Side-chain requirements of a minibinder against a methylated-DNA--protein-cysteine methyltransferase

A site made largely of loops, where nonpolar side chains lie among carboxylates and backbone polar groups, poses a chemical problem: a binder must cover the hydrophobic surface without taking water from polar groups that are then left with no partner. The target here, a DNA repair enzyme from Bacillota known as methylated-DNA--protein-cysteine methyltransferase, presents such a site beside a short stretch of strand.

The target sequence is: MNYAFSYSTCAGDVVIVEDGSSVTSIFFGNDIPPDAVYSETPLLKKAFNQVQEYLRGDRREFSLPIKLEGTDFQKAVWDALLSIPYGETKSYSEIASAVGNPRSQRAVGSACSKNPILLVVPCHRVVSSSGATSGYAAGVALKEKLLELEKRISQSFDSSHIV

The starting minibinder, 64 residues long, is: MNARQLAAFLKEPDGRFLMRIVRRFVREYRASGGRISPERVERVRESFEESFRLLYGKFLERNQ

A model of the two together, with the target as the first chain:
């Protein structure tokens, strides 16, 4: 039985879905899946609290049970995304090389657009080789805001170590 | 079940969200020309009934 709930955040409304043991989806909007039970479970509340902490700049890593379903290639891409540290980015071609298919940048982009768990699986950290933002499931403007947030927090931490 | 309590629940945020989920699914069903599988319709019905049972139960506890 899947459970879902909707939450308001400073970045917009989000829907979080879980399957009884793991978070399976986070997306922006208010469209509760009709075949999920609309109920705030303890796991959904935990996930939402971590999303809020992340959006405030108080959290760099998520500590949530997740389950990713997809093709072997999609899962390889999403696993590679999970390895991108907070405040860093990778190019589509770097991800393609990391998954063993160095010419697969377009397929990497497609897998990123199908990311079922936004924020936790950090597809917003993948950019073009020029560093320009392109495509994001919740819109390029939000992707830019997430990258600016992560850069600002990372630079603030580095500055505190200089003195 | 008290009809007045039900009407009050449906005005609460949780009740409004449940009705929005139902209305959206009905629009999807109509847009498909009634071609949504009976299995999916049954899953939606089961999920709605459980959602209602849980949320209305909490509403009644809060209003005892």
């Amino acid at each position: 039985m899947n459970y879902a709930f909707s939450y308001s955040t400073c970045a917009g409304d989000v829907v979080i879905v879980e399957d009884g043991s793991s978070v399976t989806s986070i997306f922006f909007g208010n469209d509760i899946p009709p075949d999920a039970v609309y109920s705030e479970t303890p796991l959904l509340k935990k996930a939402f609290n971590q999303v809020q902490e992340y959006l405030r700049g108080d959290r760099r890593e998520f500590s949530l049970p997740i389950k990713l379903e997809g093709t072997d290639f999609q899962k390889a891409v999403w696993d590679a995304l999970l390895s991108i540290p907070y405040g860093e980015t990778k190019s589509y071609s770097e991800i393609a090389s990391a998954v063993g298919n160095p010419r697969s940048q377009r397929a990497v982009g497609s897998a990123c657009s199908k990311n079922p768990i936004l924020l936790v699986v950090p597809c917003h950290r993948v950019v073009s080789s020029s560093g320009a933002t392109s495509g994001y499931a919740a819109g390029v403007a939000l992707k830019e805001k997430l990258l600016e947030l992560e850069k600002r927090i990372s630079q603030s931490f580095d500055s505190s170590h200089i003195v | 079940m008290n009809a007045r309590q039900l009407a009050a629940f449906l005005k609460e945020p949780d009740g409004r969200f449940l009705m929005r989920i139902v209305r959206r699914f009905v629009r999807e069903y109509r847009a498909s020309g009634g071609r949504i599988s009976p299995e999916r319709v049954e899953r939606v019905r089961e999920s709605f009934e459980e959602s209602f049972r849980l949320l209305y139960g909490k509403f009644l506890e809060r209003n005892q």

All structures are predicted, and every verdict on binding is computed from their interfaces rather than measured. In the starting model, binder helices 2 and 3 lie against the target loop from Asp31 to Tyr38. Each candidate is made from, and compared with, the best design so far, called the parent sequence. Substitutions always refer to the binder.

The first candidate, F25L+L55Y, alters Phe25 in helix 2, which rests on target Pro34, and Leu55 in helix 3, which lies against target Tyr38. It underperforms severely in silico. No reliable complex is predicted, so the effect of removing one ring cannot be separated from that of adding another.

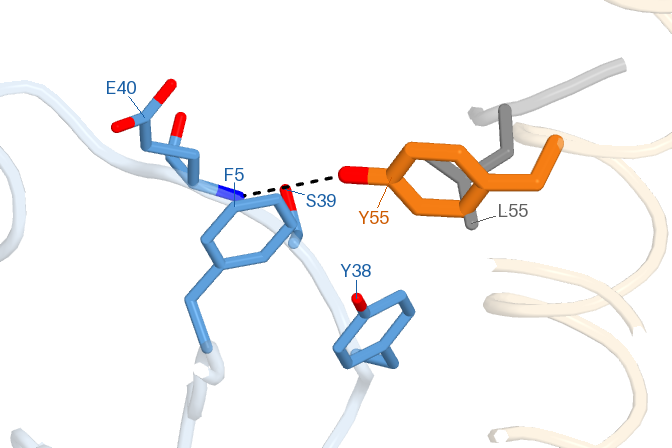
L55Y is shown with target Phe5, Tyr38, Ser39 and Glu40, with the old side chain gray, the new one orange and target residues blue. These views use one predicted model apiece and draw its polar contacts as dashes; only those that persist from model to model count as bonds in the text.

In R20N+I21Y, the residues replaced are Arg20, which grazes target Asn30, and Ile21, which sits among target Ile32, Pro34 and Tyr38. The modelled interface deteriorates sharply, and the binder has no dependable placement. Tyrosine may be too large for the hydrophobic space that isoleucine fills, although R20N could contribute.

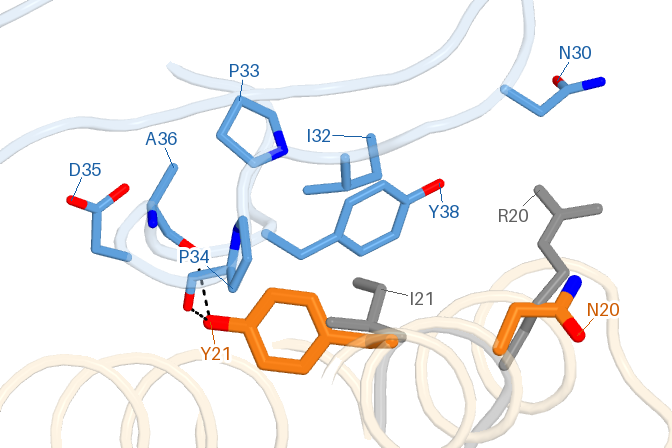
R20N+I21Y is shown against the target loop, including Asn30, Ile32, Pro34 and Tyr38.

D14H replaces a helix 2 aspartate that only brushes target Tyr38. This candidate outperforms the starting design in silico and becomes the parent sequence. His14 lies against target Phe5 and hydrogen-bonds to Tyr38, suggesting that a ring with polar nitrogens suits this aromatic corner better than a carboxylate does.

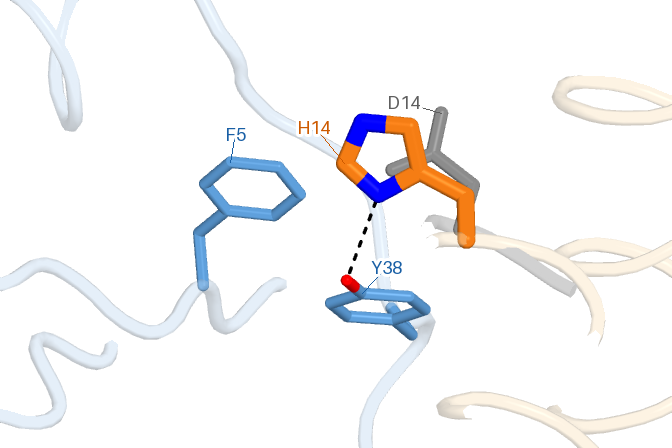
D14H is shown beside target Phe5 and Tyr38.

H14V+S51V exchanges that histidine, the partner of target Phe5 and Tyr38, together with Ser51 in helix 3, which touches Tyr38 and hydrogen-bonds to its backbone. The result is a large deterioration, with no trustworthy model of the complex. Valine side chains can supply neither hydrogen bond, though the loss cannot be assigned to one position.

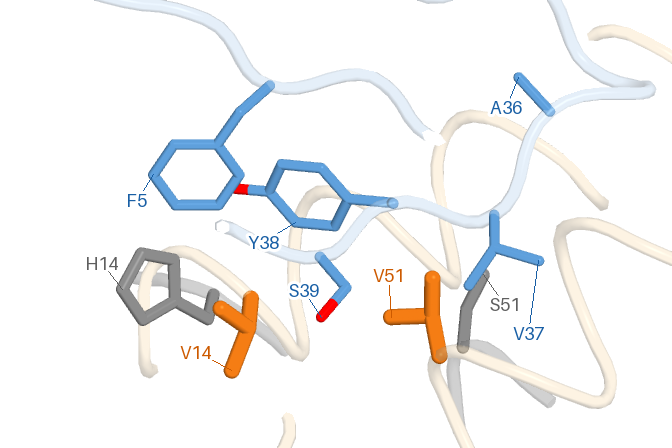
H14V+S51V is laid onto the earlier design's pose, near target Phe5 and Ala36 to Ser39.

Phe17 in helix 2 contacts target Ser6, Asn30, Ile32 and Tyr38. With F17M the modelled interface improves greatly, and the substitution is carried forward. Met17 touches only Ile32 and Tyr38, while binder His14 now also leans on Tyr38 and binder Arg20 on Asn30. A flexible thioether probably fits this space better than a rigid ring, letting its neighbours settle against the target.

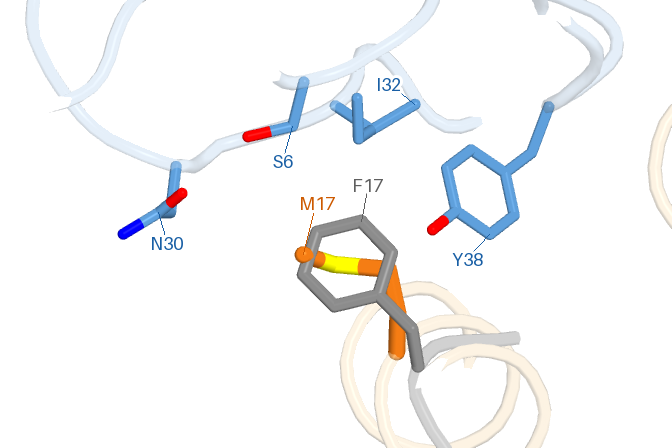
F17M is shown among target Ser6, Asn30, Ile32 and Tyr38.

R43H+S51I changes helix 3 at Arg43, which forms a salt bridge with target Asp35, and at Ser51, which bonds to the backbone of target Tyr38. In silico it underperforms by a wide margin, yielding no credible bound arrangement. A branched side chain may crowd the backbone that serine approaches, as may also be true of valine, but neither is tested alone.

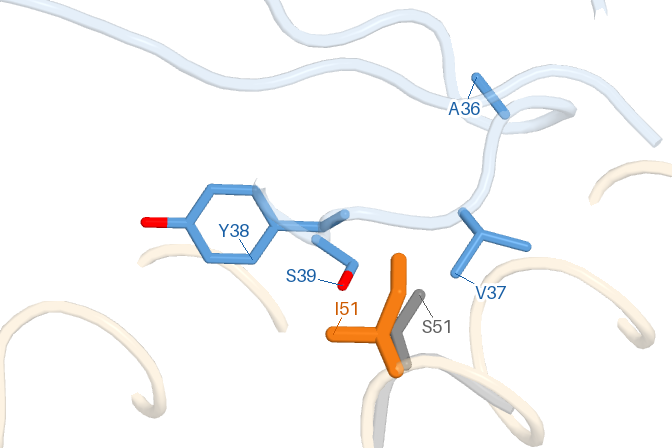
S51I is laid onto the earlier design's pose, beside target Ala36, Val37, Tyr38 and Ser39.

H14L+V44N replaces His14, against target Phe5 and Tyr38, and Val44 in helix 3, against target Pro34 and Asp35. The modelled interface deteriorates markedly. Leu14 keeps both aromatic neighbours without the hydrogen bond, and Asn44 keeps its neighbours and bonds to the Asp35 backbone. However, binder Arg40 and Arg43 lose their salt bridges to Asp35, and Arg20 leaves target Asn30. The new bond apparently cannot repay these losses, whichever substitution causes them.

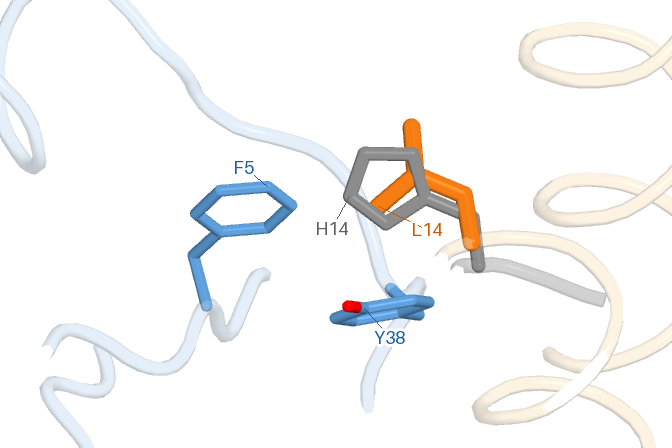
H14L is shown with target Phe5 and Tyr38.

R20T+F25M involves Arg20, which now touches target Asn30 and hydrogen-bonds to its backbone, and Phe25, on target Pro34. This pair underperforms the parent sequence in silico. Met25 still meets Pro34, but Thr20 makes no lasting contact, and the salt bridge from binder Arg43 to target Asp35 disappears. Threonine is probably too short to reach the loop, which may be only part of the cost.

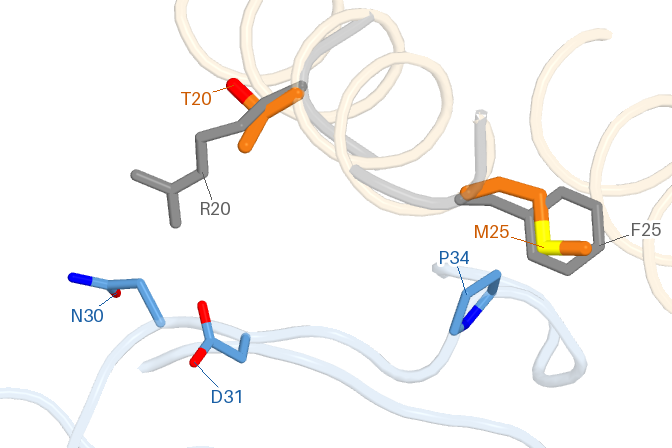
R20T+F25M is shown with target Asn30, Asp31 and Pro34.

In F25V+E50Q, the ring on target Pro34 is exchanged along with Glu50, a helix 3 neighbour of target Val37. The modelled interface deteriorates. Both new residues keep those partners, and binder Arg24 gains contact with Pro34, but binder Ile21 loses target Tyr38. Helix 2 may sit differently with a smaller residue at position 25, although an effect of E50Q cannot be excluded.

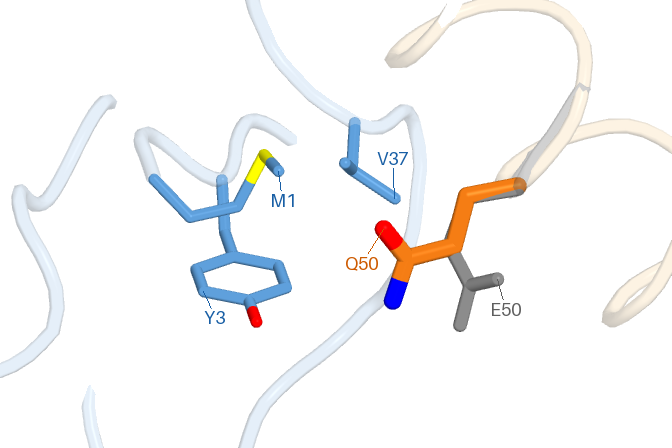
E50Q is shown near target Met1, Tyr3 and Val37.

F25M by itself changes only the side chain covering target Pro34. It underperforms in silico, so this substitution is costly even without R20T. Met25 retains the proline contact, while binder Arg24 trades its salt bridge with target Asp31 for a bond to that residue's backbone and contact with Pro34. Binder Arg20 also loses target Asn30. An aromatic face stacks well on proline, and methionine probably reproduces this poorly.

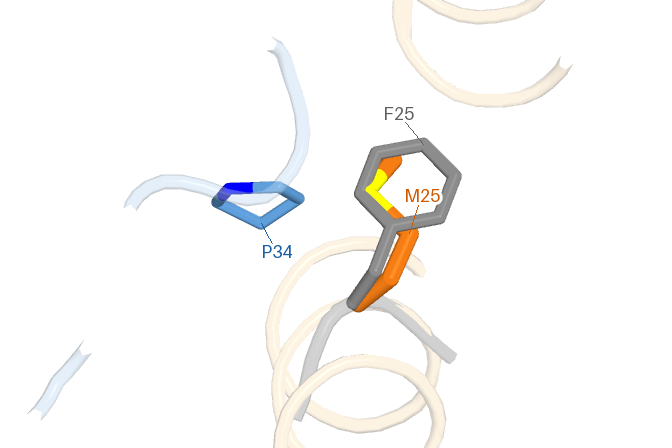
F25M is shown next to target Pro34.

F25L places a branched aliphatic residue where phenylalanine meets target Pro34. Here the deterioration of the modelled interface is large. Leu25 has no persistent target contact, and binder Arg20 loses target Asn30. This substitution could therefore account for the result of F25L+L55Y. Size alone is not the explanation, since the smaller valine does reach Pro34; the flat shape of the ring seems to matter.

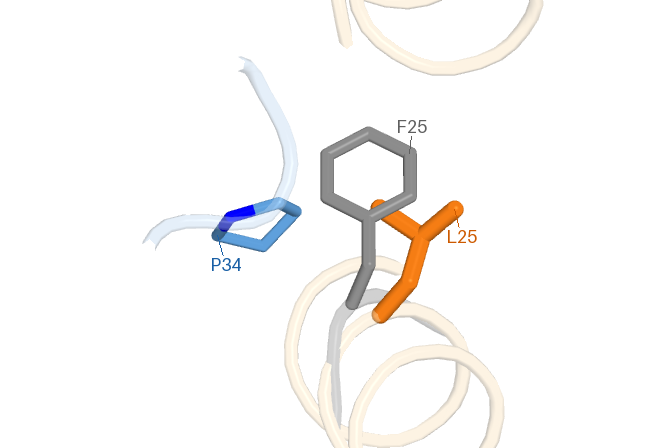
F25L is shown with target Pro34.

L55I swaps the leucine against target Tyr38 for its isomer. The candidate is level with the parent sequence in silico and is not adopted. Ile55 keeps the Tyr38 contact, while binder Arg20 loses target Asn30. Both the branching at position 55 and that arginine contact thus appear to count for little.

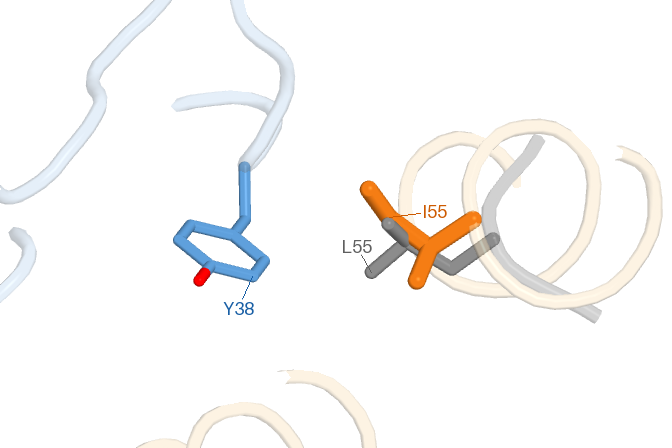
L55I is shown beside target Tyr38.

F25V+V44M alters Phe25 and Val44, which both adjoin target Pro34, with Val44 also touching target Asp35. The combination underperforms in silico. The new residues preserve these contacts, but binder Arg24 disengages from target Asp31 and binder Arg43 from Asp35, breaking their salt bridges. Repacking around the proline may displace the charged pairs on either side.

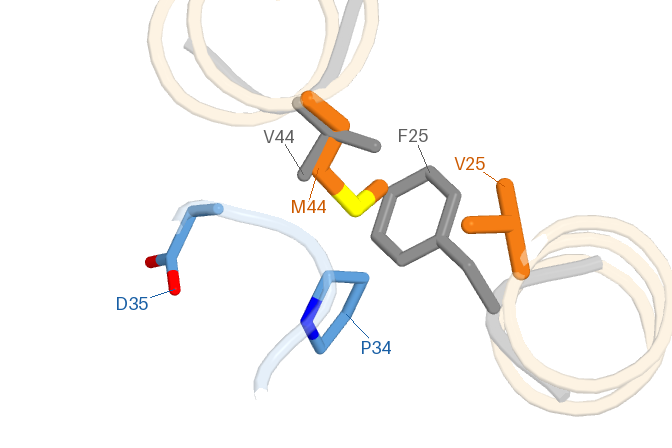
F25V+V44M is shown around target Pro34 and Asp35.

Arg40 in helix 3 forms a salt bridge with target Asp35, and R40L removes its charge. The modelled interface is essentially unchanged, and the parent sequence stays. Leu40 rests against Asp35 instead. The salt bridge may be dispensable because binder Arg43 still pairs with the same carboxylate.

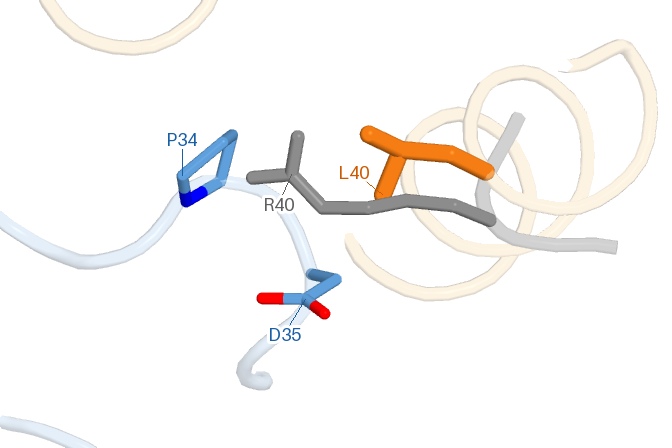
R40L is shown with target Pro34 and Asp35.

M17W introduces an indole where methionine meets target Ile32 and Tyr38. This candidate underperforms heavily in silico. Trp17 additionally reaches target Ser6 and Asn30, as phenylalanine does, but binder His14 loses its hydrogen bond to Tyr38 and binder Arg20 its contact with Asn30. Both aromatic residues touch more of the target than methionine yet fare much worse, plausibly because their bulk holds neighbouring side chains away.

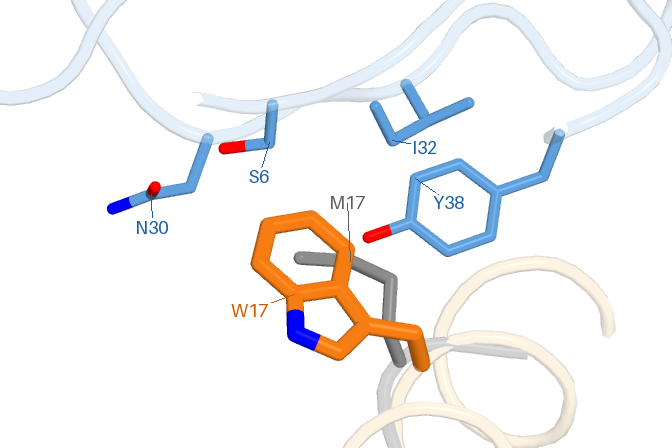
M17W is shown among target Ser6, Asn30, Ile32 and Tyr38.

S47A+L55Q modifies helix 3 at Ser47, which lies along target Asp35, Ala36 and Val37 and bonds to the Asp35 backbone, and at Leu55, beside target Tyr38. The modelled interface improves, and both substitutions enter the parent sequence. Ala47 covers the same residues without the hydrogen bond, while Gln55 keeps contact with Tyr38 and bonds to its backbone. The gain may come from that new bond, from the helical preference of alanine, or from both.

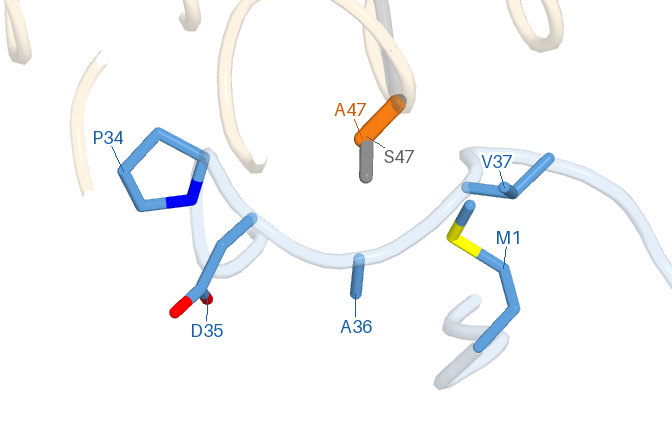
S47A is shown with target Met1 and Pro34 to Val37.

E28R+E46F replaces Glu28 in helix 2, at the fringe of target Pro34, and Glu46 in helix 3, which has no regular target partner. Performance in silico is about the same, and neither substitution is kept. Arg28 remains marginal, and Phe46 reaches target Met1. Contact with a chain terminus, which is often mobile, may simply add little.

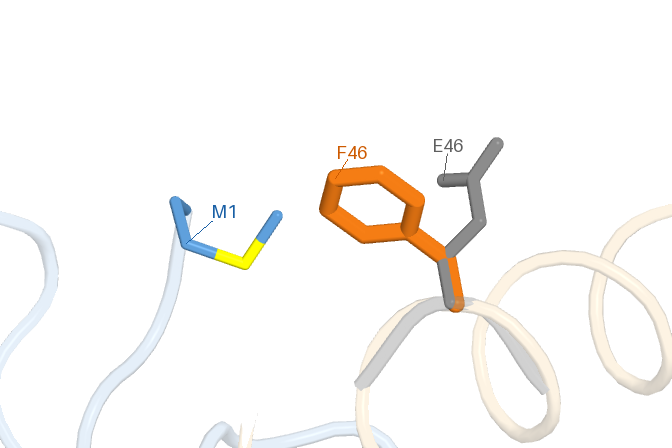
E46F is shown near target Met1.

R24Y replaces the helix 2 arginine that lies along target Asp31 and forms a salt bridge with it. The modelled interface neither improves nor deteriorates appreciably, so Arg24 is retained. Tyr24 touches Asp31 and target Pro34, and this extra packing may offset the lost charge pair.

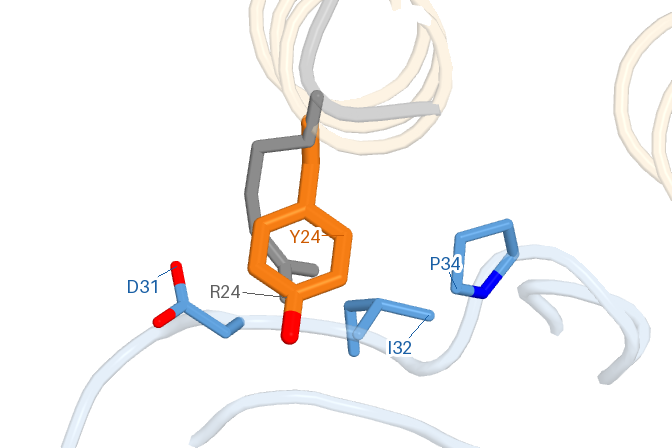
R24Y is shown with target Asp31, Ile32 and Pro34.

The best design overall carries D14H+F17M+S47A+L55Q. It far outperforms the starting design in silico, and its interface is predicted with confidence. Its sequence is: MNARQLAAFLKEPHGRMLMRIVRRFVREYRASGGRISPERVERVREAFEESFRLQYGKFLERNQ

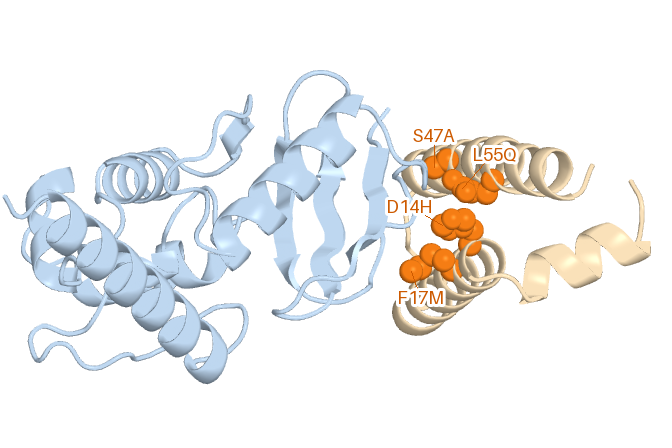
The whole final complex is shown with the target pale blue, the binder pale orange and the side chains of D14H+F17M+S47A+L55Q as orange spheres.

The predictions favor a binder organized around target Pro34 and Tyr38. At the proline they favor the aromatic ring of binder Phe25, with the aliphatic Ile21 and Val44 alongside. Around the tyrosine they favor a flexible, nonpolar Met17, accompanied by Leu18 and Ile21, and a polar ring, His14, that both hydrogen-bonds to it and covers target Phe5. On helix 3, the preferred arrangement has a small residue at position 47, Glu50 against target Val37, and Ser51 and Gln55 bonding to the Tyr38 backbone, although the evidence for these choices comes from paired substitutions.

Binder Arg20 and Arg24 pair with target Asp31 in the final model, and Arg43 with target Asp35, but not every salt bridge appears essential, since tyrosine at position 24 or leucine at position 40 is tolerated. The predictions disfavor bulky aromatics at position 17 and nonaromatic replacements for Phe25. Less certainly, because these changes never occur alone, they also disfavor aliphatic residues at position 14, tyrosine at 21, asparagine at 44 and branched hydrophobic residues at 51. Overall, they favor side chains that fit the loop while leaving their neighbours' interactions intact over those that merely touch more of it.